# Nanobody variants against an FeS cluster biogenesis domain-containing protein

The target was an FeS cluster biogenesis domain-containing protein from the Bacteroidota/Chlorobiota group. Its binding site spanned a helix, the loop following it and several strands, and mixed hydrophobic side chains with charged ones.

Target sequence: MNKFLPLEITSLALQEIKNIKQNKGIPAEYALRIGIRGGGCSASYLIGFDKPKPSDETYEIEDLQILIDKKHLMYLIDLQVDFEETSEGRGFTFTKKTK

Starting nanobody (VHH): EVQLLESGGGEVQPGGSLRLSCAASGFTFSNYAMSWYRQAPGKQREWVSTIDDDGITSYAESVKGRFTISRDNAKNTLYLQMSSLRAEDTAVYYCAKAAEEGPIPLWRGNYDYWGQGTLVTVKP

Folding the sequences together gives this model.
């Protein structure tokens, strides 16, 4: 049974993540970690490559493994991860969906 | 409290070598991925190389085979050995600390502390 990923990664973001992993030469055993840095009112989202830990829930989308620490899951529900290019730079964006 | 201090920059002829150092303090150095970035005049800051907490290294295509990243966890110091330097390597080089223990940041926005930079100039 496929696990339900509690967040959305847009097609553009997913492609950019795969490109970065290949271009940086990240080892195959590393997966994509989506998580929270900090706590309370000052928490922020993190996206990076990491090895699995016992505390992780593991997901897969289009052959990309995704790691979410169980303690972070509730904070990531309904999040959309997208990728934007602007004149000021390129970067990932994190937006909570309404409704 | 977190400090990153780069050194080792200078002027060098094409084909020359330099070794950059980044002295780190105020955090448990061995637990974090560390990166070098560089910024040439009029350009965006670009990723050069990363070494994770387990010592796994990665490099931008433009520097592979010429640059070697390393770390000395006993001295809390990050290094970049540069060889076969070219004019396009002229830039201010920055040391960057990953925001969280373990993960290799996907992009520059997930680094929370940066050094002041050290200038590398490769003469024409």
């Amino acid at each position: 049974m496929n696990k339900f990923l509690p967040l959305e990664i847009t097609s553009l973001a997913l492609q950019e993540i795969k490109n970065i992993k290949q271009n940086k030469g990240i080892p195959a055993e590393y997966a994509l970690r989506i998580g929270i840095r900090g706590g309370g009112c000052s928490a922020s989202y993190l996206i990076g490559f990491d090895k699995p830990k016992p505390s992780d829930e593991t997901y897969e989308i289009e052959d990309l493994q995704i790691l979410i620490d169980k303690k972070h899951l509730m904070y990531l529900i309904d999040l959309q991860v997208d990728f934007e290019e602007t004149s000021e730079g390129r970067g990932f964006t994190f937006t909570k969906k309404t409704k | 409290e977190v400090q990153l201090l780069e050194s080792g920059g200078g002027e060098v002829q094409p084909g020359g070598s330099l070794r950059l150092s980044c002295a780190a303090s105020g955090f448990t150095f061995s637990n974090y991925a560390m990166s070098w970035y560089r910024q040439a005049p009029g350009k965006q800051r670009e990723w050069v190389s990363t070494i994770d907490d387990d010592g796994i290294t990665s490099y931008a295509e433009s520097v592979k085979g010429r640059f070697t990243i390393s770390r000395d966890n006993a001295k809390n110091t990050l290094y970049l050995q540069m060889s076969s330097l070219r004019a396009e390597d002229t830039a201010v080089y920055y040391c960057a600390k990953a925001a969280e223990e373990g993960p290799i940041p996907l992009w520059r926005g997930n680094y929370d502390y940066w050094g002041q930079g050290t200038l590398v100039t490769v003469k024409p």

Residues were numbered sequentially along each chain, without an antibody numbering scheme. In the starting design, the binder's CDR3 loop lay along the target strand carrying I47 and F49, while CDR2 faced the target's K24, P27, Y30 and K51. All structures and binding changes came from a computational model's assessment of each variant's interface, and none was measured.

## CDR3 along the target's strands

Changing the binder from G to K at position 102 lowered predicted affinity. The glycine had only grazed the target's D50, and the lysine mutant could not be placed reliably on the target. A nearby acid might seem to invite lysine, but glycine's small size or backbone freedom may have mattered more.

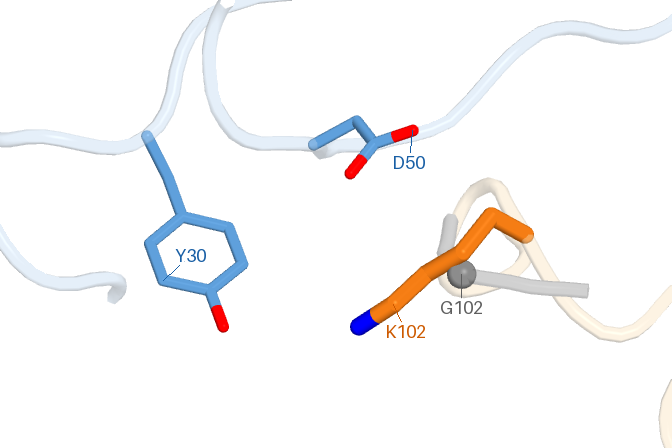
G to K at position 102 near target Y30 and D50, with the old side chain in gray, the new one in orange and target residues in blue. Here and below, any dashes link polar atoms that lie close in one sampled model; the description keeps to bonds found in a majority of the models.

With W to N at position 107, predicted affinity increased. Tryptophan had rested against the target's G91 and F92, whereas asparagine contacted I47 and F92 and hydrogen-bonded to the F92 backbone. A small amide can pair with exposed backbone groups on a strand, which may have suited this spot better than a bulky ring. Elsewhere, binder D54 gained a hydrogen bond to target Y30, and binder N110 one to the backbone of target Y45, while binder E100 and I104 lost contact with target L46 and I26, respectively. This mutant became the best design so far.

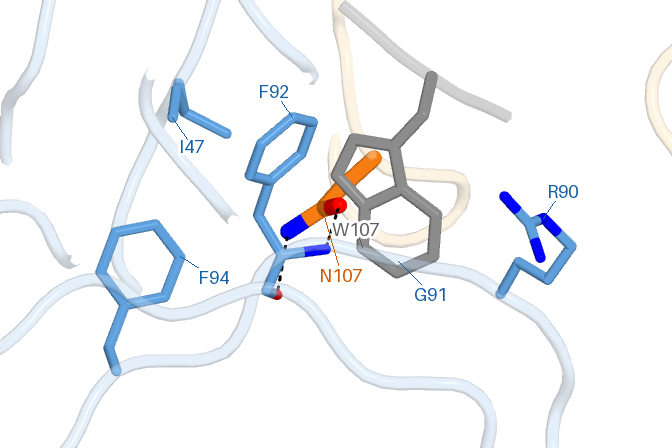
W to N at position 107, with target I47, G91 and F92.

G to L at position 102 made predicted affinity much lower. Glycine had sat at the fringe of the target's F49 and D50, and leucine left the complex without a dependable arrangement. Since a hydrophobic residue also fared poorly here, lysine's charge was unlikely to have been the whole problem.

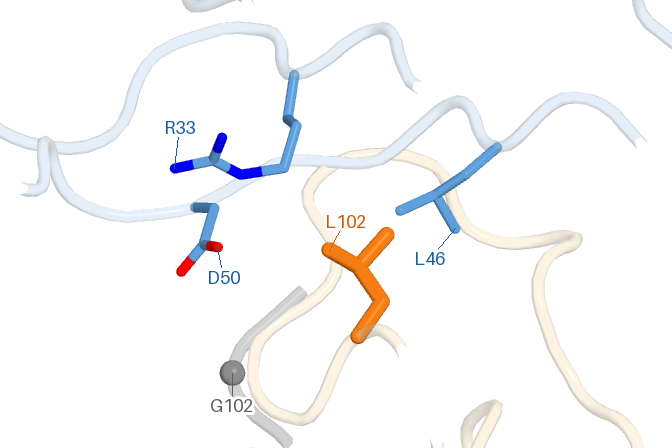
G to L at position 102, overlaid on the earlier design's pose, with target R33, L46 and D50.

Predicted affinity decreased with D to Q at position 112. In the best design so far, the aspartate formed a salt bridge with the target's R37. Glutamine, polar but neutral, only brushed that arginine, and the hydrogen bond from binder D54 to target Y30 also disappeared. Losing the charge pair was the likeliest cause.

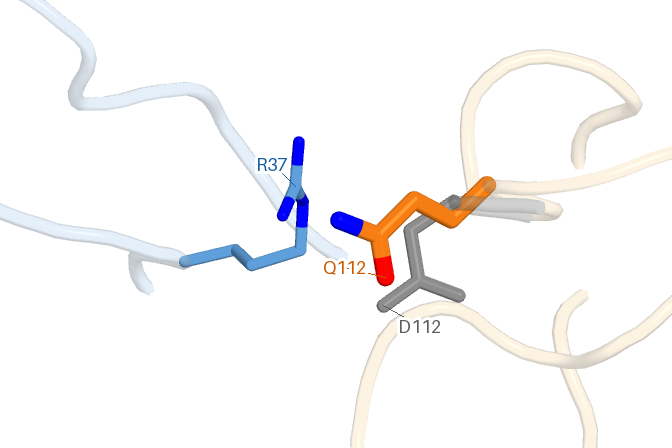
D to Q at position 112, beside target R37.

The substitution L to T at position 106 brought a large decrease in predicted affinity. Leucine had nestled among the target's I20, I47, G48, F49 and F92, with a main-chain hydrogen bond to I47. The threonine mutant had no trustworthy placement, probably because a short, partly polar side chain could not fill this hydrophobic pocket.

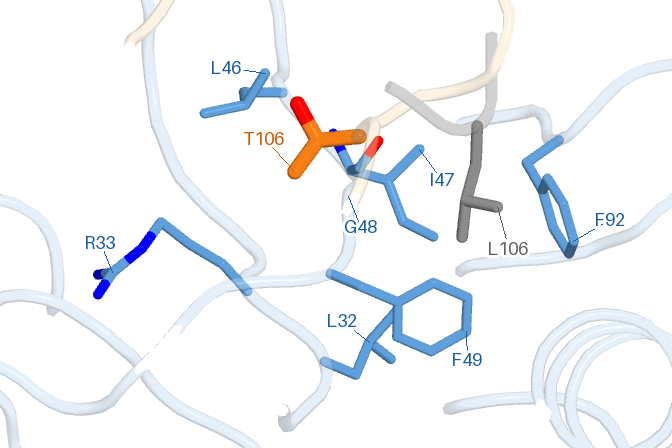
L to T at position 106, overlaid on the earlier design's pose, with target L32, I47, G48, F49 and F92.

For D to A at position 112, predicted affinity was lower. The salt bridge to the target's R37 was gone, and alanine made no lasting contact in its place. As with glutamine, this pointed to the value of the negative charge.

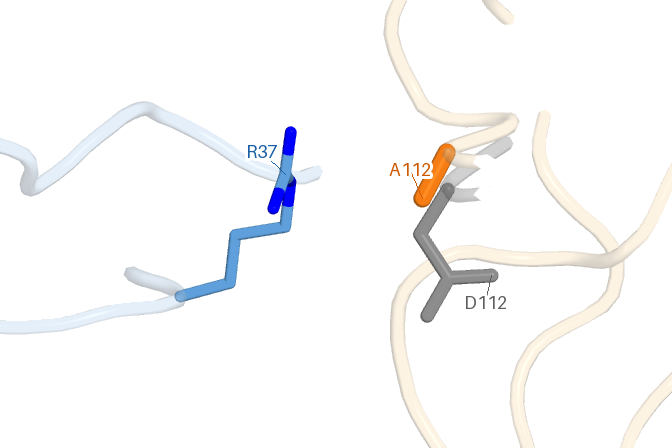
D to A at position 112, beside target R37.

P to F at position 105 lowered predicted affinity sharply. Proline had made only glancing contact with the target's K24, I47 and G48, and the mutant's binding mode was uncertain, so contacts did not explain the loss. Proline restricts the backbone and may have held its binder neighbors, I104 and L106, in position; the larger ring may also have lacked room.

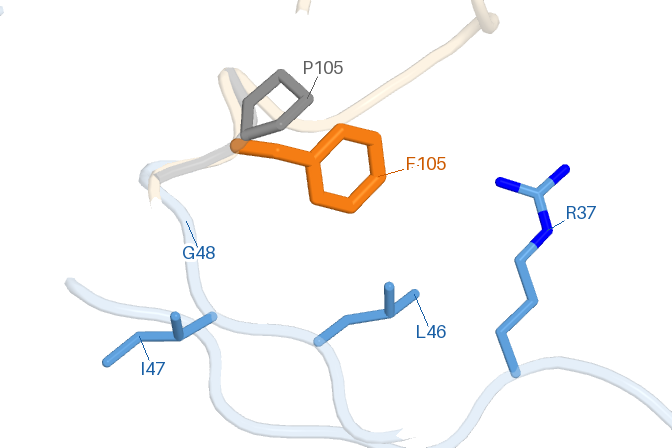
P to F at position 105, with target R37, L46, I47 and G48.

The mutant with I to R at position 104 had lower predicted affinity. Both residues contacted the target's F49 and formed a main-chain hydrogen bond with it, but arginine leaned on target I26 where isoleucine had met Y30. With the backbone pairing intact, the cost plausibly came from putting a flexible, charged side chain on a largely nonpolar surface.

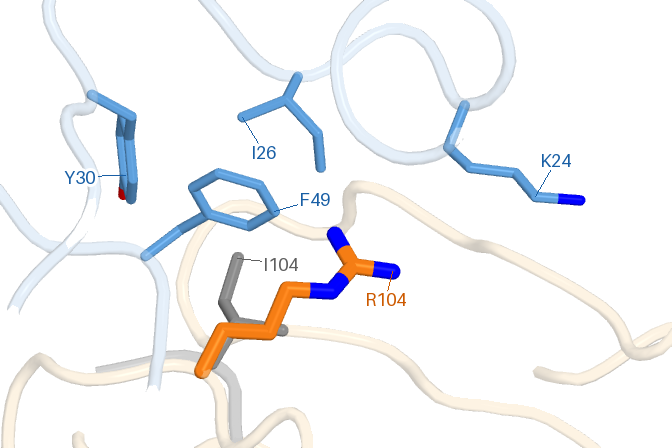
I to R at position 104, with target K24, I26, Y30 and F49.

Predicted affinity was far lower after D to F at position 112. Phenylalanine could not reproduce the salt bridge to the target's R37, and no well-defined complex emerged. The loss exceeded those with glutamine and alanine, suggesting that hydrophobic bulk added a penalty beyond the missing charge.

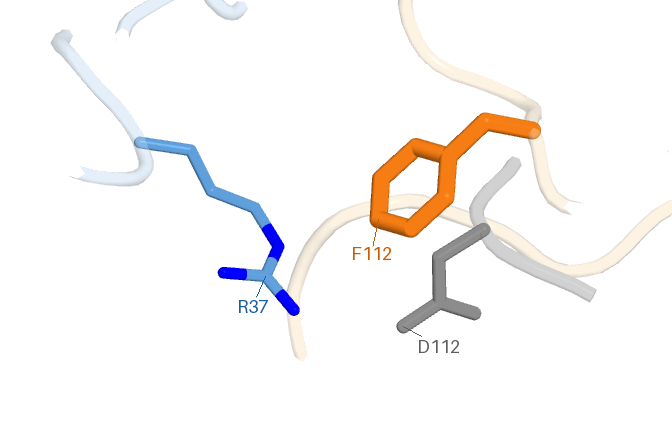
D to F at position 112, beside target R37.

## The target's loop and hydrophobic pocket

In CDR2, I to F at position 56 gave higher predicted affinity. Isoleucine had touched the target's P27, while phenylalanine spread across G25, I26 and P27. A flat ring can lie closely against proline and the exposed backbone at a glycine, which probably explained the gain. F56 joined N107 in the best design so far.

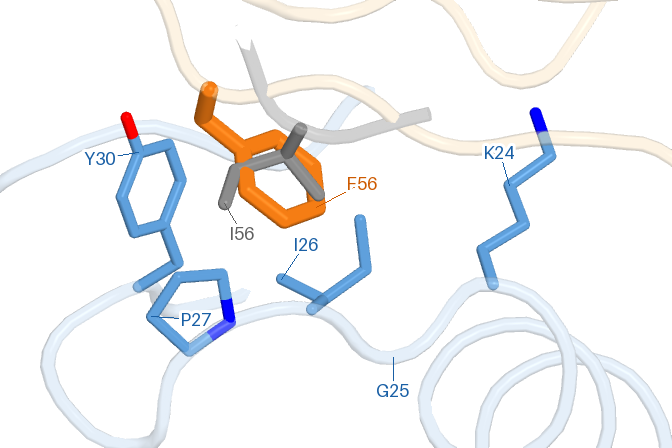
I to F at position 56, with target G25, I26 and P27.

F to S at position 56 decreased predicted affinity greatly. It removed the ring that had covered the target's G25 through P27, and the mutant could not be positioned with confidence. The order of phenylalanine, then isoleucine, then serine was consistent with this loop favoring a broad nonpolar partner.

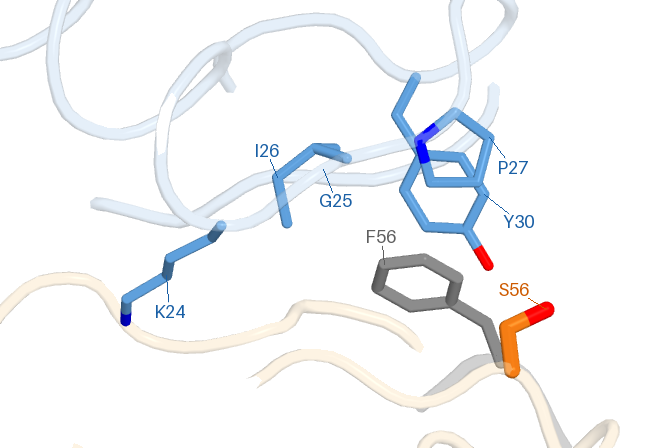
F to S at position 56, with target G25, I26 and P27.

Back in CDR3, L to M at position 106 left predicted affinity much lower. Methionine kept all of leucine's contacts, including the main-chain hydrogen bond to target I47, and also reached target I17. The contacts therefore did not account for the result. Leucine's branched shape may have fitted the pocket better than a flexible, unbranched chain.

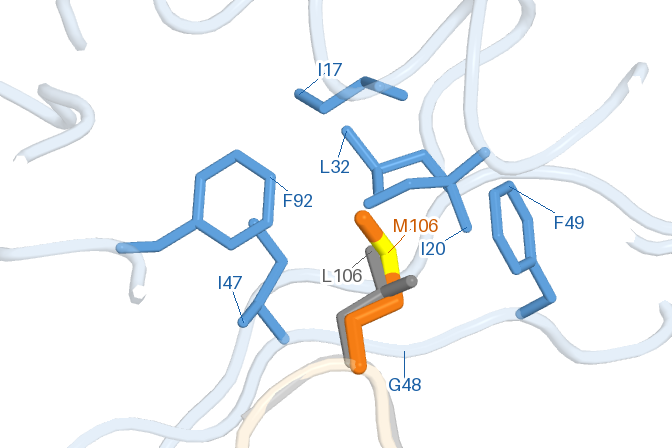
L to M at position 106, among target I17, I20, I47, F49 and F92.

A steep decrease in predicted affinity followed D to W at position 52. This CDR2 aspartate had hydrogen-bonded to the target's Y30, and with tryptophan the binder found no convincing orientation. The substitution removed a good acceptor for the tyrosine hydroxyl and may also have crowded the site.

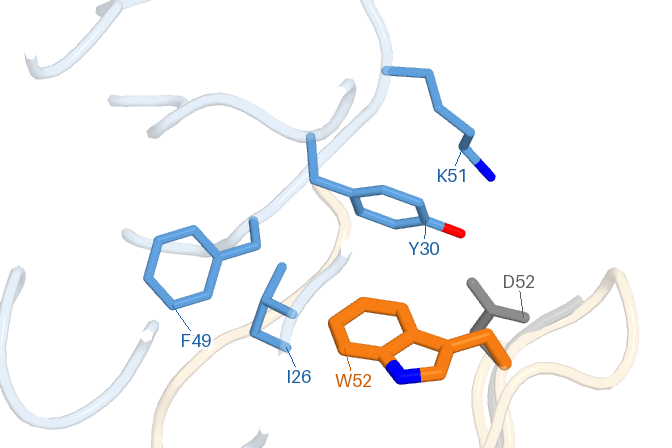
D to W at position 52, overlaid on the earlier design's pose, with target I26, Y30, F49 and K51.

With S to Y at position 58, predicted affinity was far lower. Serine had sat against the target's K24; tyrosine instead contacted I26 and P27 and hydrogen-bonded to Y30. Meanwhile, binder F56 lost its hold on target G25 and I26, and the binder's framework residue Q44 lost a hydrogen bond to the backbone of target S87. The tyrosine appeared to compete with F56 for the same loop.

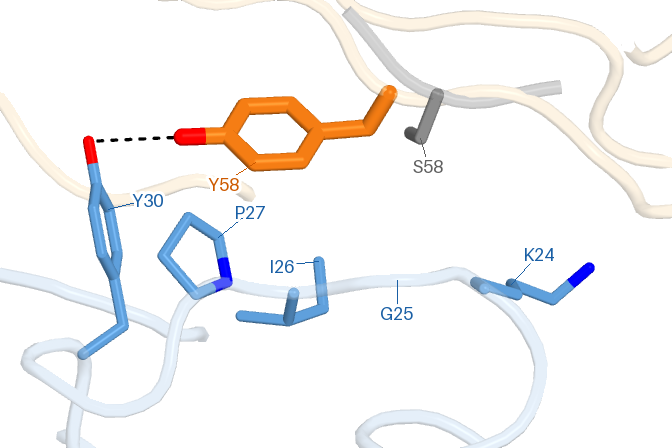
S to Y at position 58, with target K24, I26, P27 and Y30.

## Around the target's D50 and K24

P to L at position 103 produced a large increase in predicted affinity. Proline had lain against the target's L46 and D50, whereas leucine met R33 and G48. Leucine may have fitted the space above the glycine and along the nonpolar stem of the arginine, and removing proline may also have relaxed CDR3. L103 was carried forward with F56 and N107.

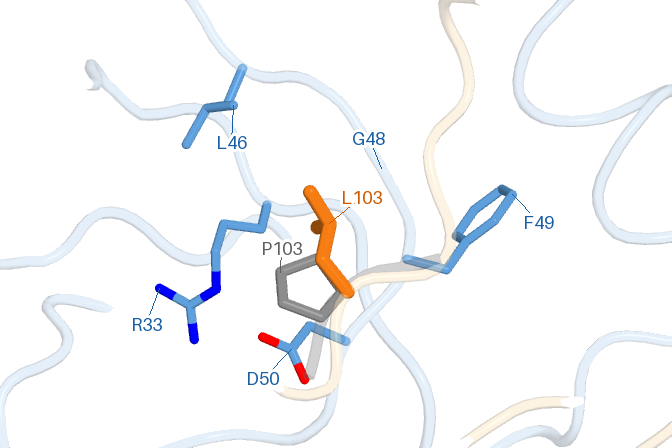
P to L at position 103, with target R33, L46, G48 and D50.

Against that design, S to Q at position 58 lowered predicted affinity. Glutamine kept serine's contact with target K24 and added I26, and binder D54 gained a hydrogen bond to target Y30. However, binder F56 again lost target G25 and I26, and binder D53 lost a salt bridge to target K51. Both larger residues tried here seemed to disturb the neighboring phenylalanine.

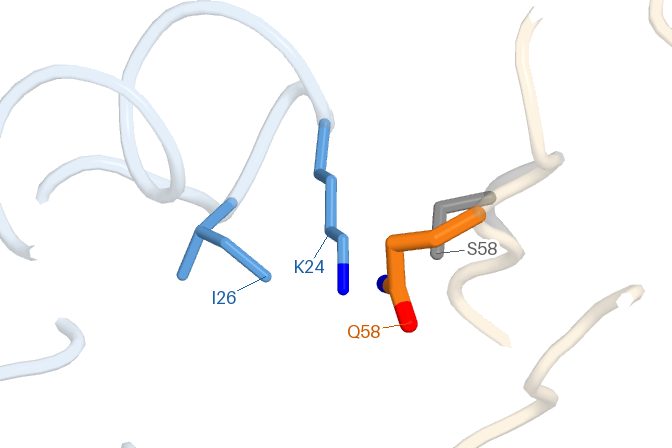
S to Q at position 58, with target K24 and I26.

Predicted affinity decreased markedly with G to N at position 102. Glycine had skimmed the target's F49, D50 and K51, and asparagine made similarly faint contact with Y30, F49 and D50. The salt bridge between binder D53 and target K51 was lost. Taken with lysine and leucine, this suggested that the loop needed glycine's flexibility or its lack of a side chain.

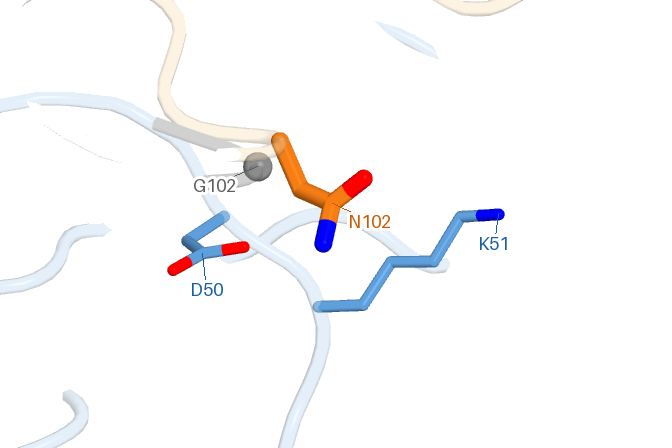
G to N at position 102, with target D50 and K51.

## The whole interface

The best design overall combined I to F at position 56, P to L at position 103 and W to N at position 107. Its predicted affinity was far higher than that of the starting design, and its interface was modelled with confidence.

Final sequence: EVQLLESGGGEVQPGGSLRLSCAASGFTFSNYAMSWYRQAPGKQREWVSTIDDDGFTSYAESVKGRFTISRDNAKNTLYLQMSSLRAEDTAVYYCAKAAEEGLIPLNRGNYDYWGQGTLVTVKP

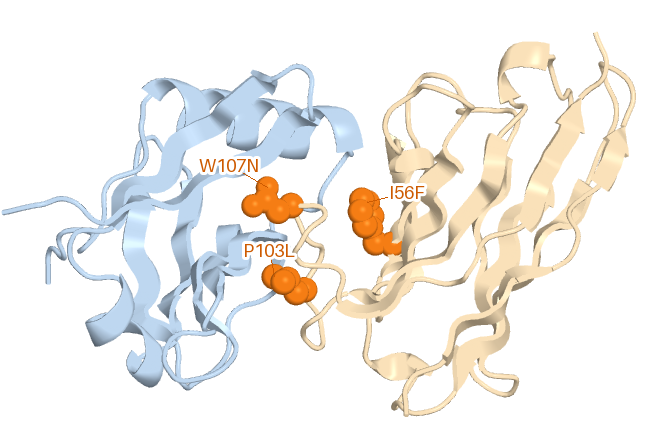
The final complex, with the target in pale blue, the binder in pale orange and side chains that differ from the start as orange spheres.

The predictions favored a binder whose CDR3 paired with the target's backbone while covering the hydrophobic surface beside it. That meant leucine at position 106 among target I20, I47, F49 and F92, isoleucine at 104 against target Y30, and leucine at 103 by target R33 and G48. Asparagine at 107 supplied a hydrogen bond to the backbone of target F92. Around this core, they favored phenylalanine at 56 over the target's G25 to P27 loop, aspartate at 52 for target Y30 and aspartate at 112 for target R37.

The predictions disfavored removing the charge at binder position 112, adding a positive one at 104, enlarging 52 or exchanging L106, even for the similar methionine. They also favored keeping the binder's G102, P105 and small S58, which made only modest contact themselves but probably allowed their neighbors to fit.